# Minibinder design against a Caballeronia KTSC domain-containing protein

Target sequence: MQPYRNLAGNSGVEAFDILRDGIKVRFVSGGTYLYDYRVPGRTRVEEMKQLARAGRGLSTYIAKFGAEYAEKID

Starting binder sequence: SPEARKELKELVAEALRLGLKDPNSPEVKEQARKVADFARKNYDPNSASSEVAGAMFEVGAELGVDEELVAHIALIVLDILHQ

The predicted pose of the binder on its target:
């Protein structure tokens, strides 16, 4: 996984892995979750990818709008 | 219930106050477990996560807590709920 830059300094996101049709997100709490085009859908997944690459706002977006996930990996 | 929401907000407020000191502390994790346990008892499984997230951002705004910190603490609670 690629480390999340955490430019805001307080993010609960530790790392991410961008996939063709999804994104895997590892949280500081230890959970890793898959978000894909089925759940929560393409629009939200693509926004998560943009925020992950930017290093800012991903945890806020997930907490507000992306709490549904396709799979909890671990 | 309005009584459940009031108590949820009090538990969330304590989680946020602890998070302001150190979001990665064992005290935050223990308080997050209390929030999750309360939500499981008082809300159905389909709404517990949204009720927690809603209360967290509402209380965070009332206390003037940075939204990234609010989200950090919220995600700790949500991870516990999904265990």
């Amino acid at each position: 996984m690629q480390p999340y830059r955490n430019l805001a300094g307080n993010s609960g996101v530790e790392a991410f892995d961008i996939l063709r049709d999804g994104i895997k997100v590892r949280f500081v709490s230890g959970g890793t979750y898959l978000y894909d085009y089925r759940v929560p859908g393409r629009t939200r997944v693509e926004e998560m990818k943009q925020l992950a690459r930017a290093g800012r706002g991903l945890s806020t977006y997930i907490a507000k709008f992306g709490a549904e996930y396709a799979e909890k990996i671990d | 219930s309005p009584e459940a929401r009031k108590e949820l907000k009090e538990l969330v407020a304590e989680a946020l106050r602890l998070g302001l000191k150190d979001p990665n502390s064992p005290e935050v994790k223990e308080q997050a477990r209390k929030v999750a346990d309360f939500a499981r008892k008082n809300y159905d499984p389909n709404s517990a996560s949204s009720e927690v997230a809603g209360a967290m951002f509402e209380v965070g705004a009332e206390l003037g807590v940075d939204e990234e910190l609010v989200a950090h603490i919220a995600l700790i609670v949500l991870d516990i709920l999904h265990q």

## The site

The target was a KTSC domain-containing protein from Caballeronia, and the binder had 83 residues. The site comprised a target helix carrying S59, T60, I62, A63 and K64, the strand residues F27 and Y33, and nearby loops, including the stretch from A8 to G12.

The starting binder met this surface mainly with helix 4. Near the start of that helix, E67 formed a salt bridge with target K64, and E68 hydrogen bonded to target S59 and T60. In the middle, A71 and L75 lay against the target helix, while H72 reached the target's N10 loop. Near the end, D79 and H82 both met target Y33. From helix 3, F57 rested on target A63 and K64.

All structures and binding outcomes here were predicted in silico, and none was measured. Mutations always refer to the binder, and each design was made from the best design so far and compared with it.

## The ends of helix 4 and the interface rim

E67->R lowered predicted affinity relative to the starting binder. The glutamate had paired with target K64, whereas arginine put a positive charge beside that lysine. Binder F57 gained a contact with target T60, but this apparently did not make up for turning attraction into repulsion.

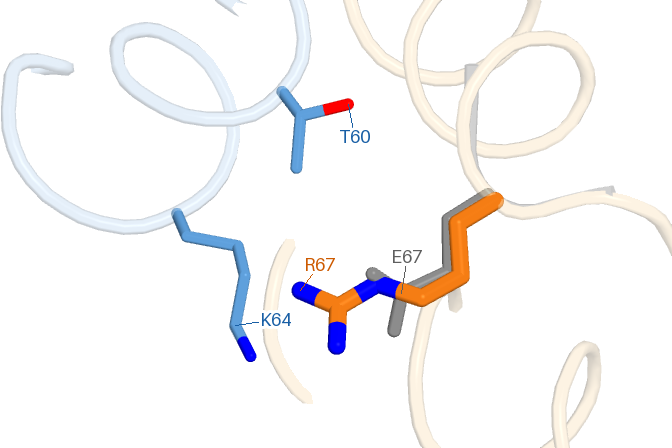
E67->R beside target T60 and K64, with the old side chain in gray, the new one in orange and target residues in blue. Dashes in these pictures mark polar contacts in a single prediction; only those that persist from model to model count as bonds in the text.

A53->F/H82->Y ranked worse. On helix 3, A53 had only grazed target A63, and the larger phenylalanine reached target A67. Tyrosine kept the histidine's contacts with target Y33 and Y69. Binder E68 and D79 gained contacts, but L75 lost target A63. The added bulk may have shifted the fit, though neither mutation was tested alone.

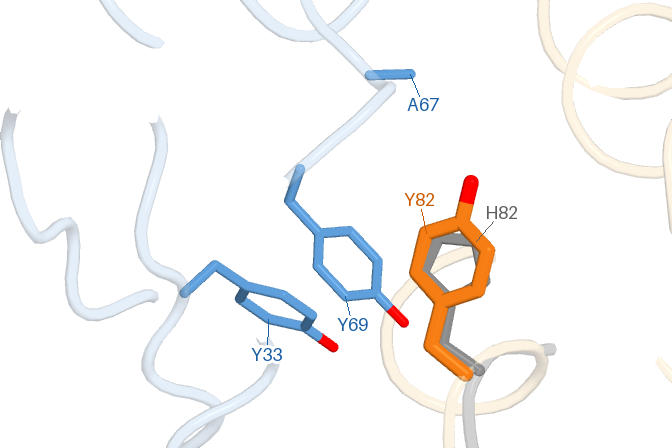
H82->Y with target Y33, A67 and Y69.

E67->K/A74->E was expected to give a much weaker binder. It could not be placed reliably on the target, so its contacts were unknown. Lysine removed the acidic partner of target K64, and glutamate added a charge where a small alanine had skimmed target A63. Either could have contributed.

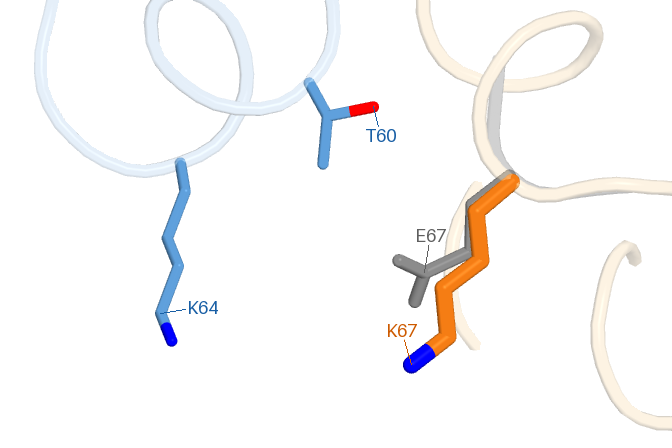
E67->K near target T60 and K64.

K29->R left predicted affinity about the same. The lysine, on helix 2, had no lasting contact with the target, and arginine only brushed target S29. Binder D79 lost its hydrogen bond to that serine at no evident net cost. The mutation was not kept.

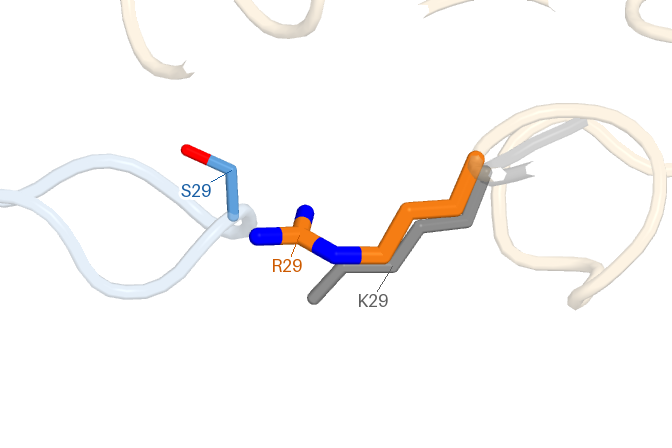
Binder K29->R next to target S29.

With F57->Y/H82->Q, predicted affinity was far lower, and no dependable binding pose emerged. A hydroxyl had been added to the ring lying on target A63 and K64, while the ring against target Y33 and Y69 had become a flexible amide. Packing may have suffered at either place.

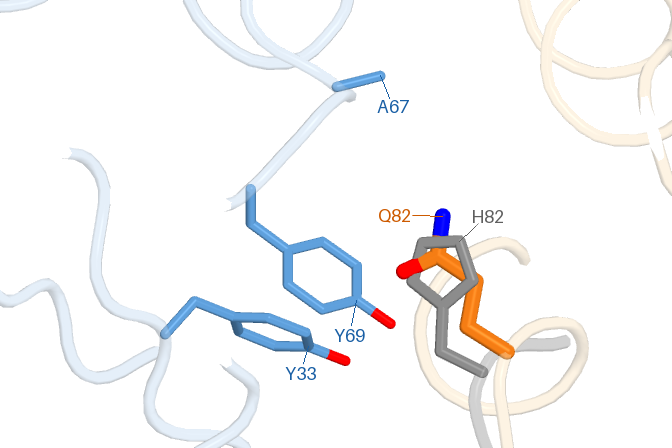
H82->Q laid onto the earlier design's pose, with target Y33, A67 and Y69.

N24->K/H82->Y ranked better and became the best design so far. Loop position 24 made only glancing contact with target V28 before and after, and tyrosine again lay against target Y33 and Y69. New packing appeared elsewhere: binder E68 on target N10, L75 on target G12 and D79 on target F27. Helix 4 may have settled more closely, but H82->Y had also been part of a worse design, and neither mutation could be credited alone. Both were carried forward.

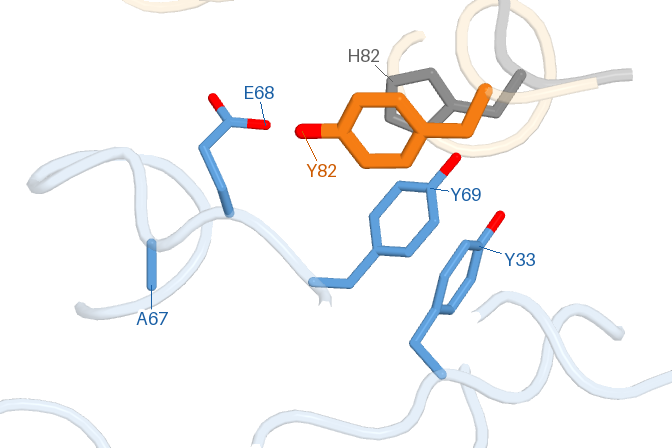
H82->Y among target Y33, A67, E68 and Y69.

## Helix 4 against the target's N10 loop and helix

E67->L/E68->H ranked far worse than the new best design and had no trustworthy pose. Binder E68 had been nestled against target A8, N10 and S11, with hydrogen bonds to S11 and T60. Histidine probably could not reproduce this network, and leucine could not form the neighbouring salt bridge to target K64.

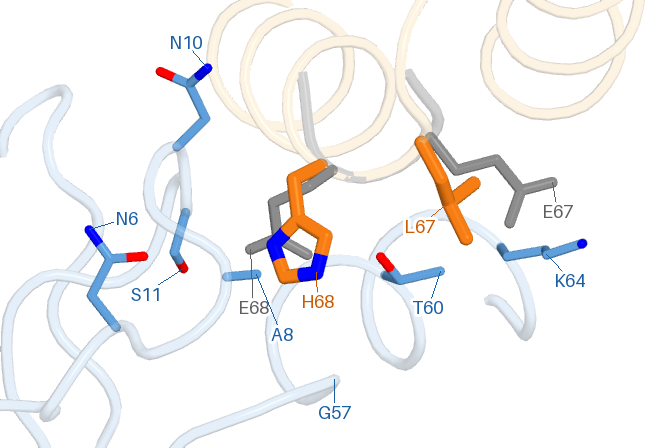
E67->L/E68->H laid onto the earlier design's pose, with target A8, N10, S11, T60 and K64.

E68->Y on its own sharply lowered predicted affinity, leaving the binder's placement uncertain. Since E67 was unchanged, a substitution at position 68 was enough to cause a large loss. A carboxylate can accept hydrogen bonds from several directions, which likely suited target S11 and T60 better than a bulky phenol did.

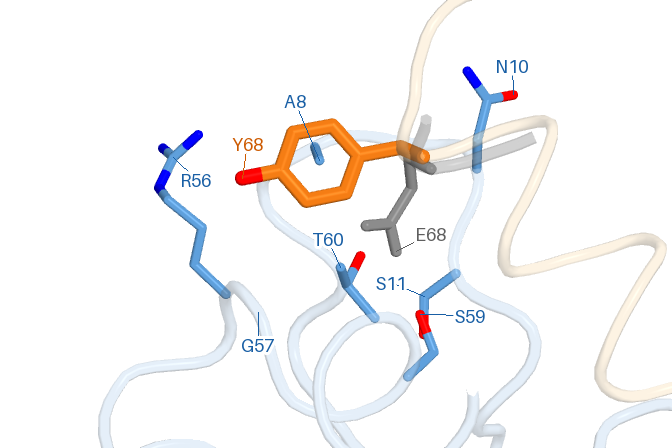
E68->Y with target A8, N10, S11, S59 and T60.

The H72->K design was expected to be a far weaker binder. Histidine had hydrogen bonded to the backbone of target N10 and lain against S11 and G12. No reliable pose was found with lysine, whose long, charged side chain may be a poor substitute for a compact ring so close to the target backbone.

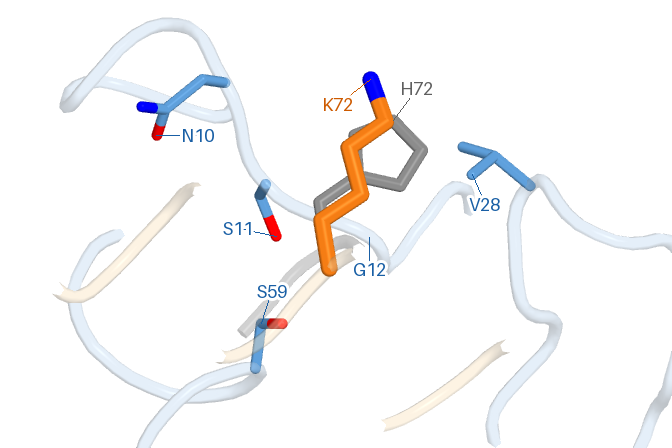
H72->K beside target N10, S11 and G12.

E68->F also ranked far worse, again without a settled pose. Phenylalanine's side chain cannot make the hydrogen bonds that glutamate had made to target S11 and T60. Together with the tyrosine result, this suggested that the polar niche was unsuited to a large ring, with or without a hydroxyl.

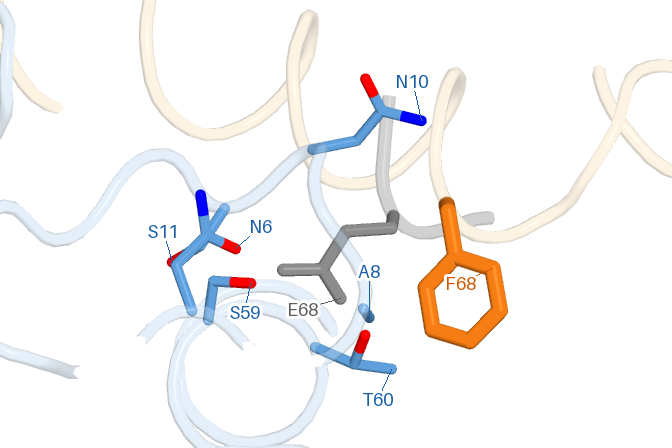
E68->F near target A8, N10, S11, S59 and T60.

H72->S gave lower predicted affinity. Serine preserved the hydrogen bond to the backbone of target N10 and the contact with S11, but no longer reached G12. The drop was smaller than with lysine, which suggested that a small polar residue could do part of the histidine's job while lacking the ring's packing surface.

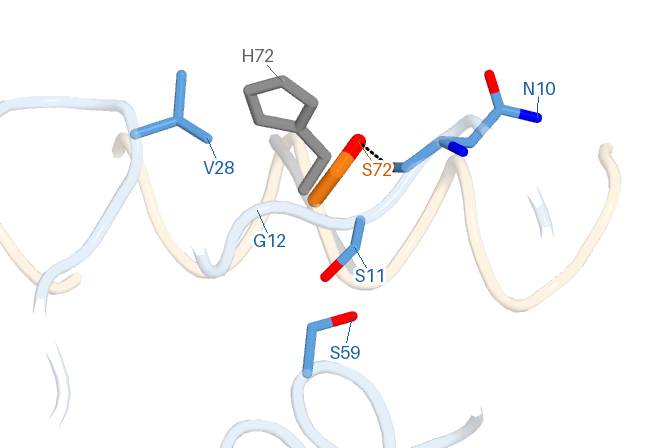
H72->S with target N10, S11 and G12.

Predicted affinity was much lower for H72->D, and the complex could not be modelled with confidence. Aspartate lacks the ring that had covered target S11 and G12, and its side chain normally cannot donate a hydrogen bond. A negative charge near the loop's backbone carbonyls may have been a further cost.

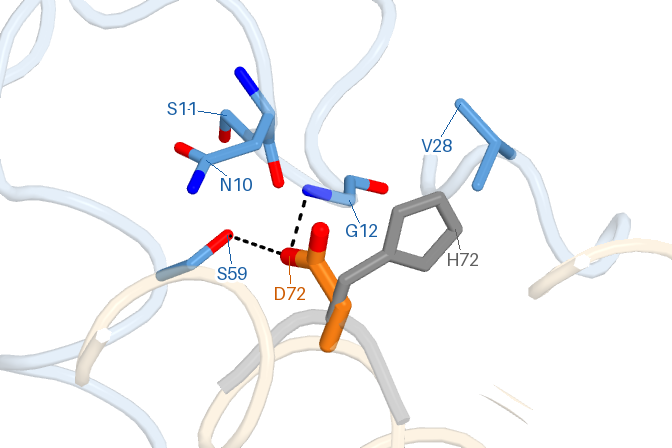
H72->D near target N10, S11, G12, V28 and S59.

P23->L/H72->T ranked worse. Loop position 23 stayed peripheral, trading a faint contact with target N10 for one with V28. Threonine touched target G12 and hydrogen bonded to its backbone in place of N10's. Binder D66 gained a hydrogen bond to target N10 and E67 met target T60, but E68 lost its packing against target A8 and S11, and L75 left target G12. The rearrangement seemed to fit the loop less well, though the mutations' shares could not be separated.

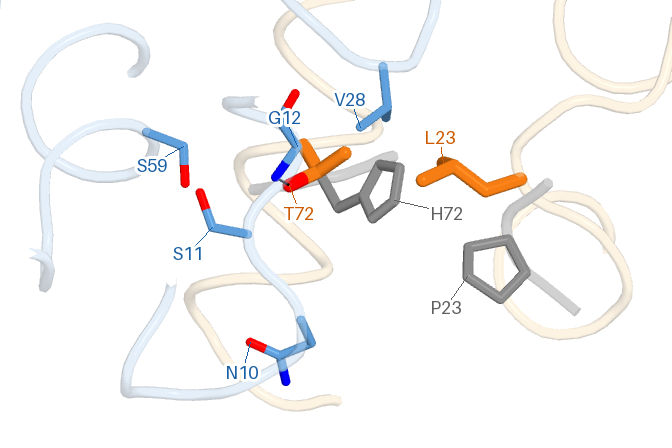
P23->L/H72->T with target N10, S11, G12 and V28.

A71->G/H72->D was expected to make a much weaker binder and yielded no convincing pose. Glycine removed the methyl group that had sat on target S59 and T60, and it also tends to destabilize helices. Because H72->D alone had already caused a large drop, this design said little about position 71.

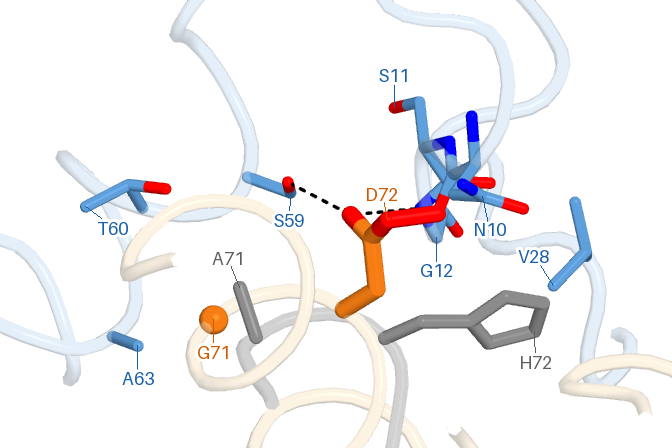
A71->G/H72->D beside target N10, S11, G12, S59 and T60.

E68->N/L75->T lowered predicted affinity greatly, and its position on the target was unresolved. L75 had filled a largely hydrophobic patch formed by target G12, F27, S59, I62 and A63. The smaller, more polar threonine probably covered it poorly, while asparagine lacked the reach and charge of binder E68. Either change could have driven the loss.

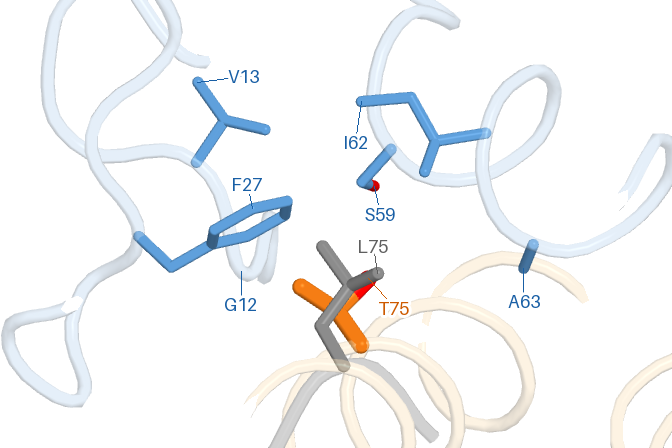
L75->T among target G12, F27, S59, I62 and A63.

## The target's aromatic strands and the length of helix 4

D79->H gave much higher predicted affinity. Aspartate had touched target F27, S29 and Y33, with hydrogen bonds to S29, Y33 and the backbone of G31. Histidine gave up those bonds and kept the packing against F27 and Y33. Nearby, binder I76 came to rest on target S29, and L78 on target G66 and A67. Meanwhile, binder E68 and H72 lost their packing with target S11, and L75 with target G12.

A mostly neutral ring plausibly suited this aromatic surface better than a carboxylate, which is costly to remove from water even when it forms hydrogen bonds. The mutation joined N24->K/H82->Y in the best design so far.

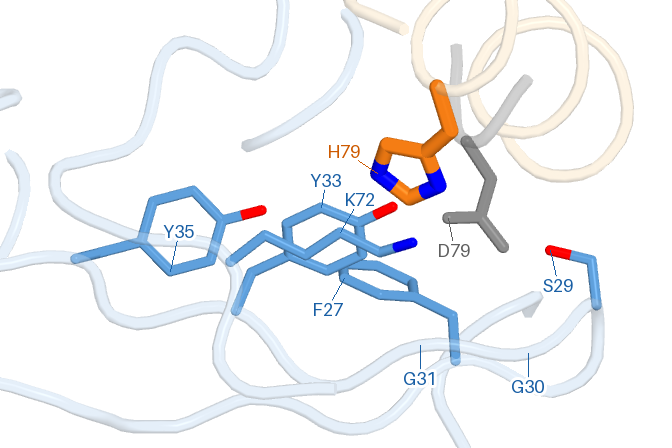
D79->H with target F27, S29, G31, Y33 and Y35.

E68->Y, repeated with H79 in place, ranked far worse. This time the contacts could be read: tyrosine still lay against target A8 and N10 but lacked glutamate's hydrogen bonds to S59 and T60. Binder H72 and Y82 also lost their bonds to the backbone of target N10 and G66, respectively. H79 gained contacts with target Y35 and Y69, and L78 exchanged target G66 for A63, so the ring appeared to disturb the seating of the whole helix.

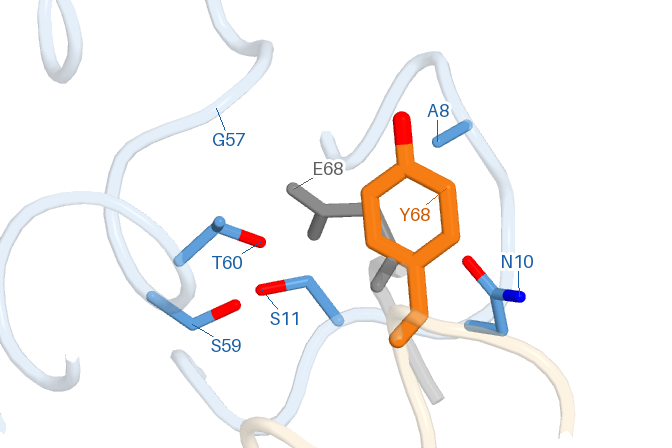
E68->Y beside target A8, N10, S59 and T60.

For H72->Q/Y82->R, predicted affinity was far lower. Glutamine retained the histidine's bond to the backbone of target N10 and its contact with G12. Y82 had bonded to the backbone of target G66 and rested on A67 and Y69, whereas arginine lay along target E68 and Y69 without that bond. The visible losses were at position 82, but a cost from removing the ring at 72 could not be excluded.

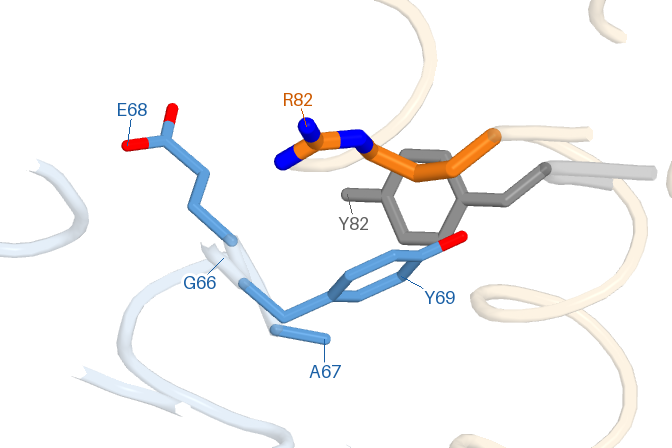
Y82->R with target G66, A67, E68 and Y69.

E67->Y/A74->L was expected to be a much weaker binder. Tyrosine stayed against target T60 and replaced the salt bridge to K64 with packing and a hydrogen bond. Leucine made fuller contact with target A63 than alanine had, and binder K29 and Y82 gained hydrogen bonds. However, binder F57 lost target T60 and A63, and A71 lost target S59. The missing charge pair, crowding by leucine or both may have outweighed the gains.

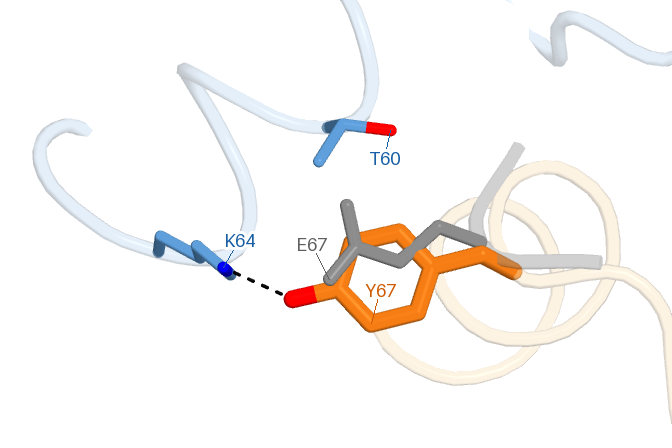
E67->Y next to target T60 and K64.

## The complete interface

The best design overall carried N24->K/D79->H/H82->Y. It ranked far better than the starting binder, and its interface was predicted with confidence.

Final binder sequence: SPEARKELKELVAEALRLGLKDPKSPEVKEQARKVADFARKNYDPNSASSEVAGAMFEVGAELGVDEELVAHIALIVLHILYQ

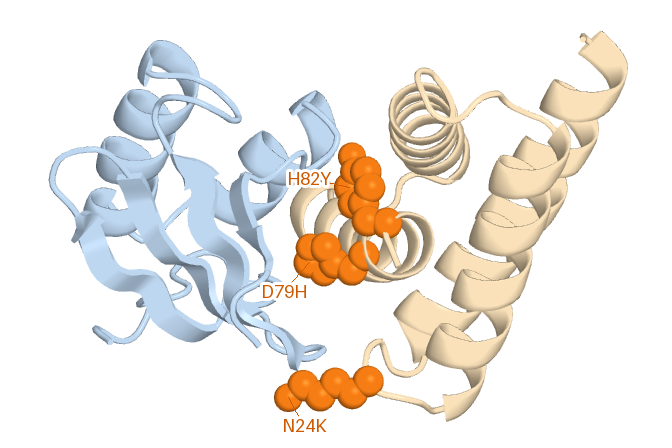
The final complex, with the target in pale blue, the binder in pale orange and the side chains of N24->K/D79->H/H82->Y as orange spheres.

The predictions favored a binder helix with acidic residues at one end, a hydrophobic middle and rings at the other end. At the acidic end, E67 paired with target K64 and E68 hydrogen bonded to target S59 and T60. Every design that replaced either ranked worse. The same held for H72, which combined a bond to the backbone of target N10 with packing on G12. In the middle, the small A71 and the hydrophobic L75 and F57 covered the target helix, although these were only changed alongside other residues.

The clearest gain came from histidine in place of aspartate at binder position 79, against target F27 and Y33, with I76 and L78 packing alongside. Tyrosine at 82 fitted the target loop from G66 to Y69, but its benefit was seen only together with K24.

The predictions argued against a positive charge at binder position 67, large aromatic rings at 68, and charged or small residues at 72. On the less direct evidence of paired mutations, they also favored keeping position 74 small, 75 hydrophobic and 82 aromatic.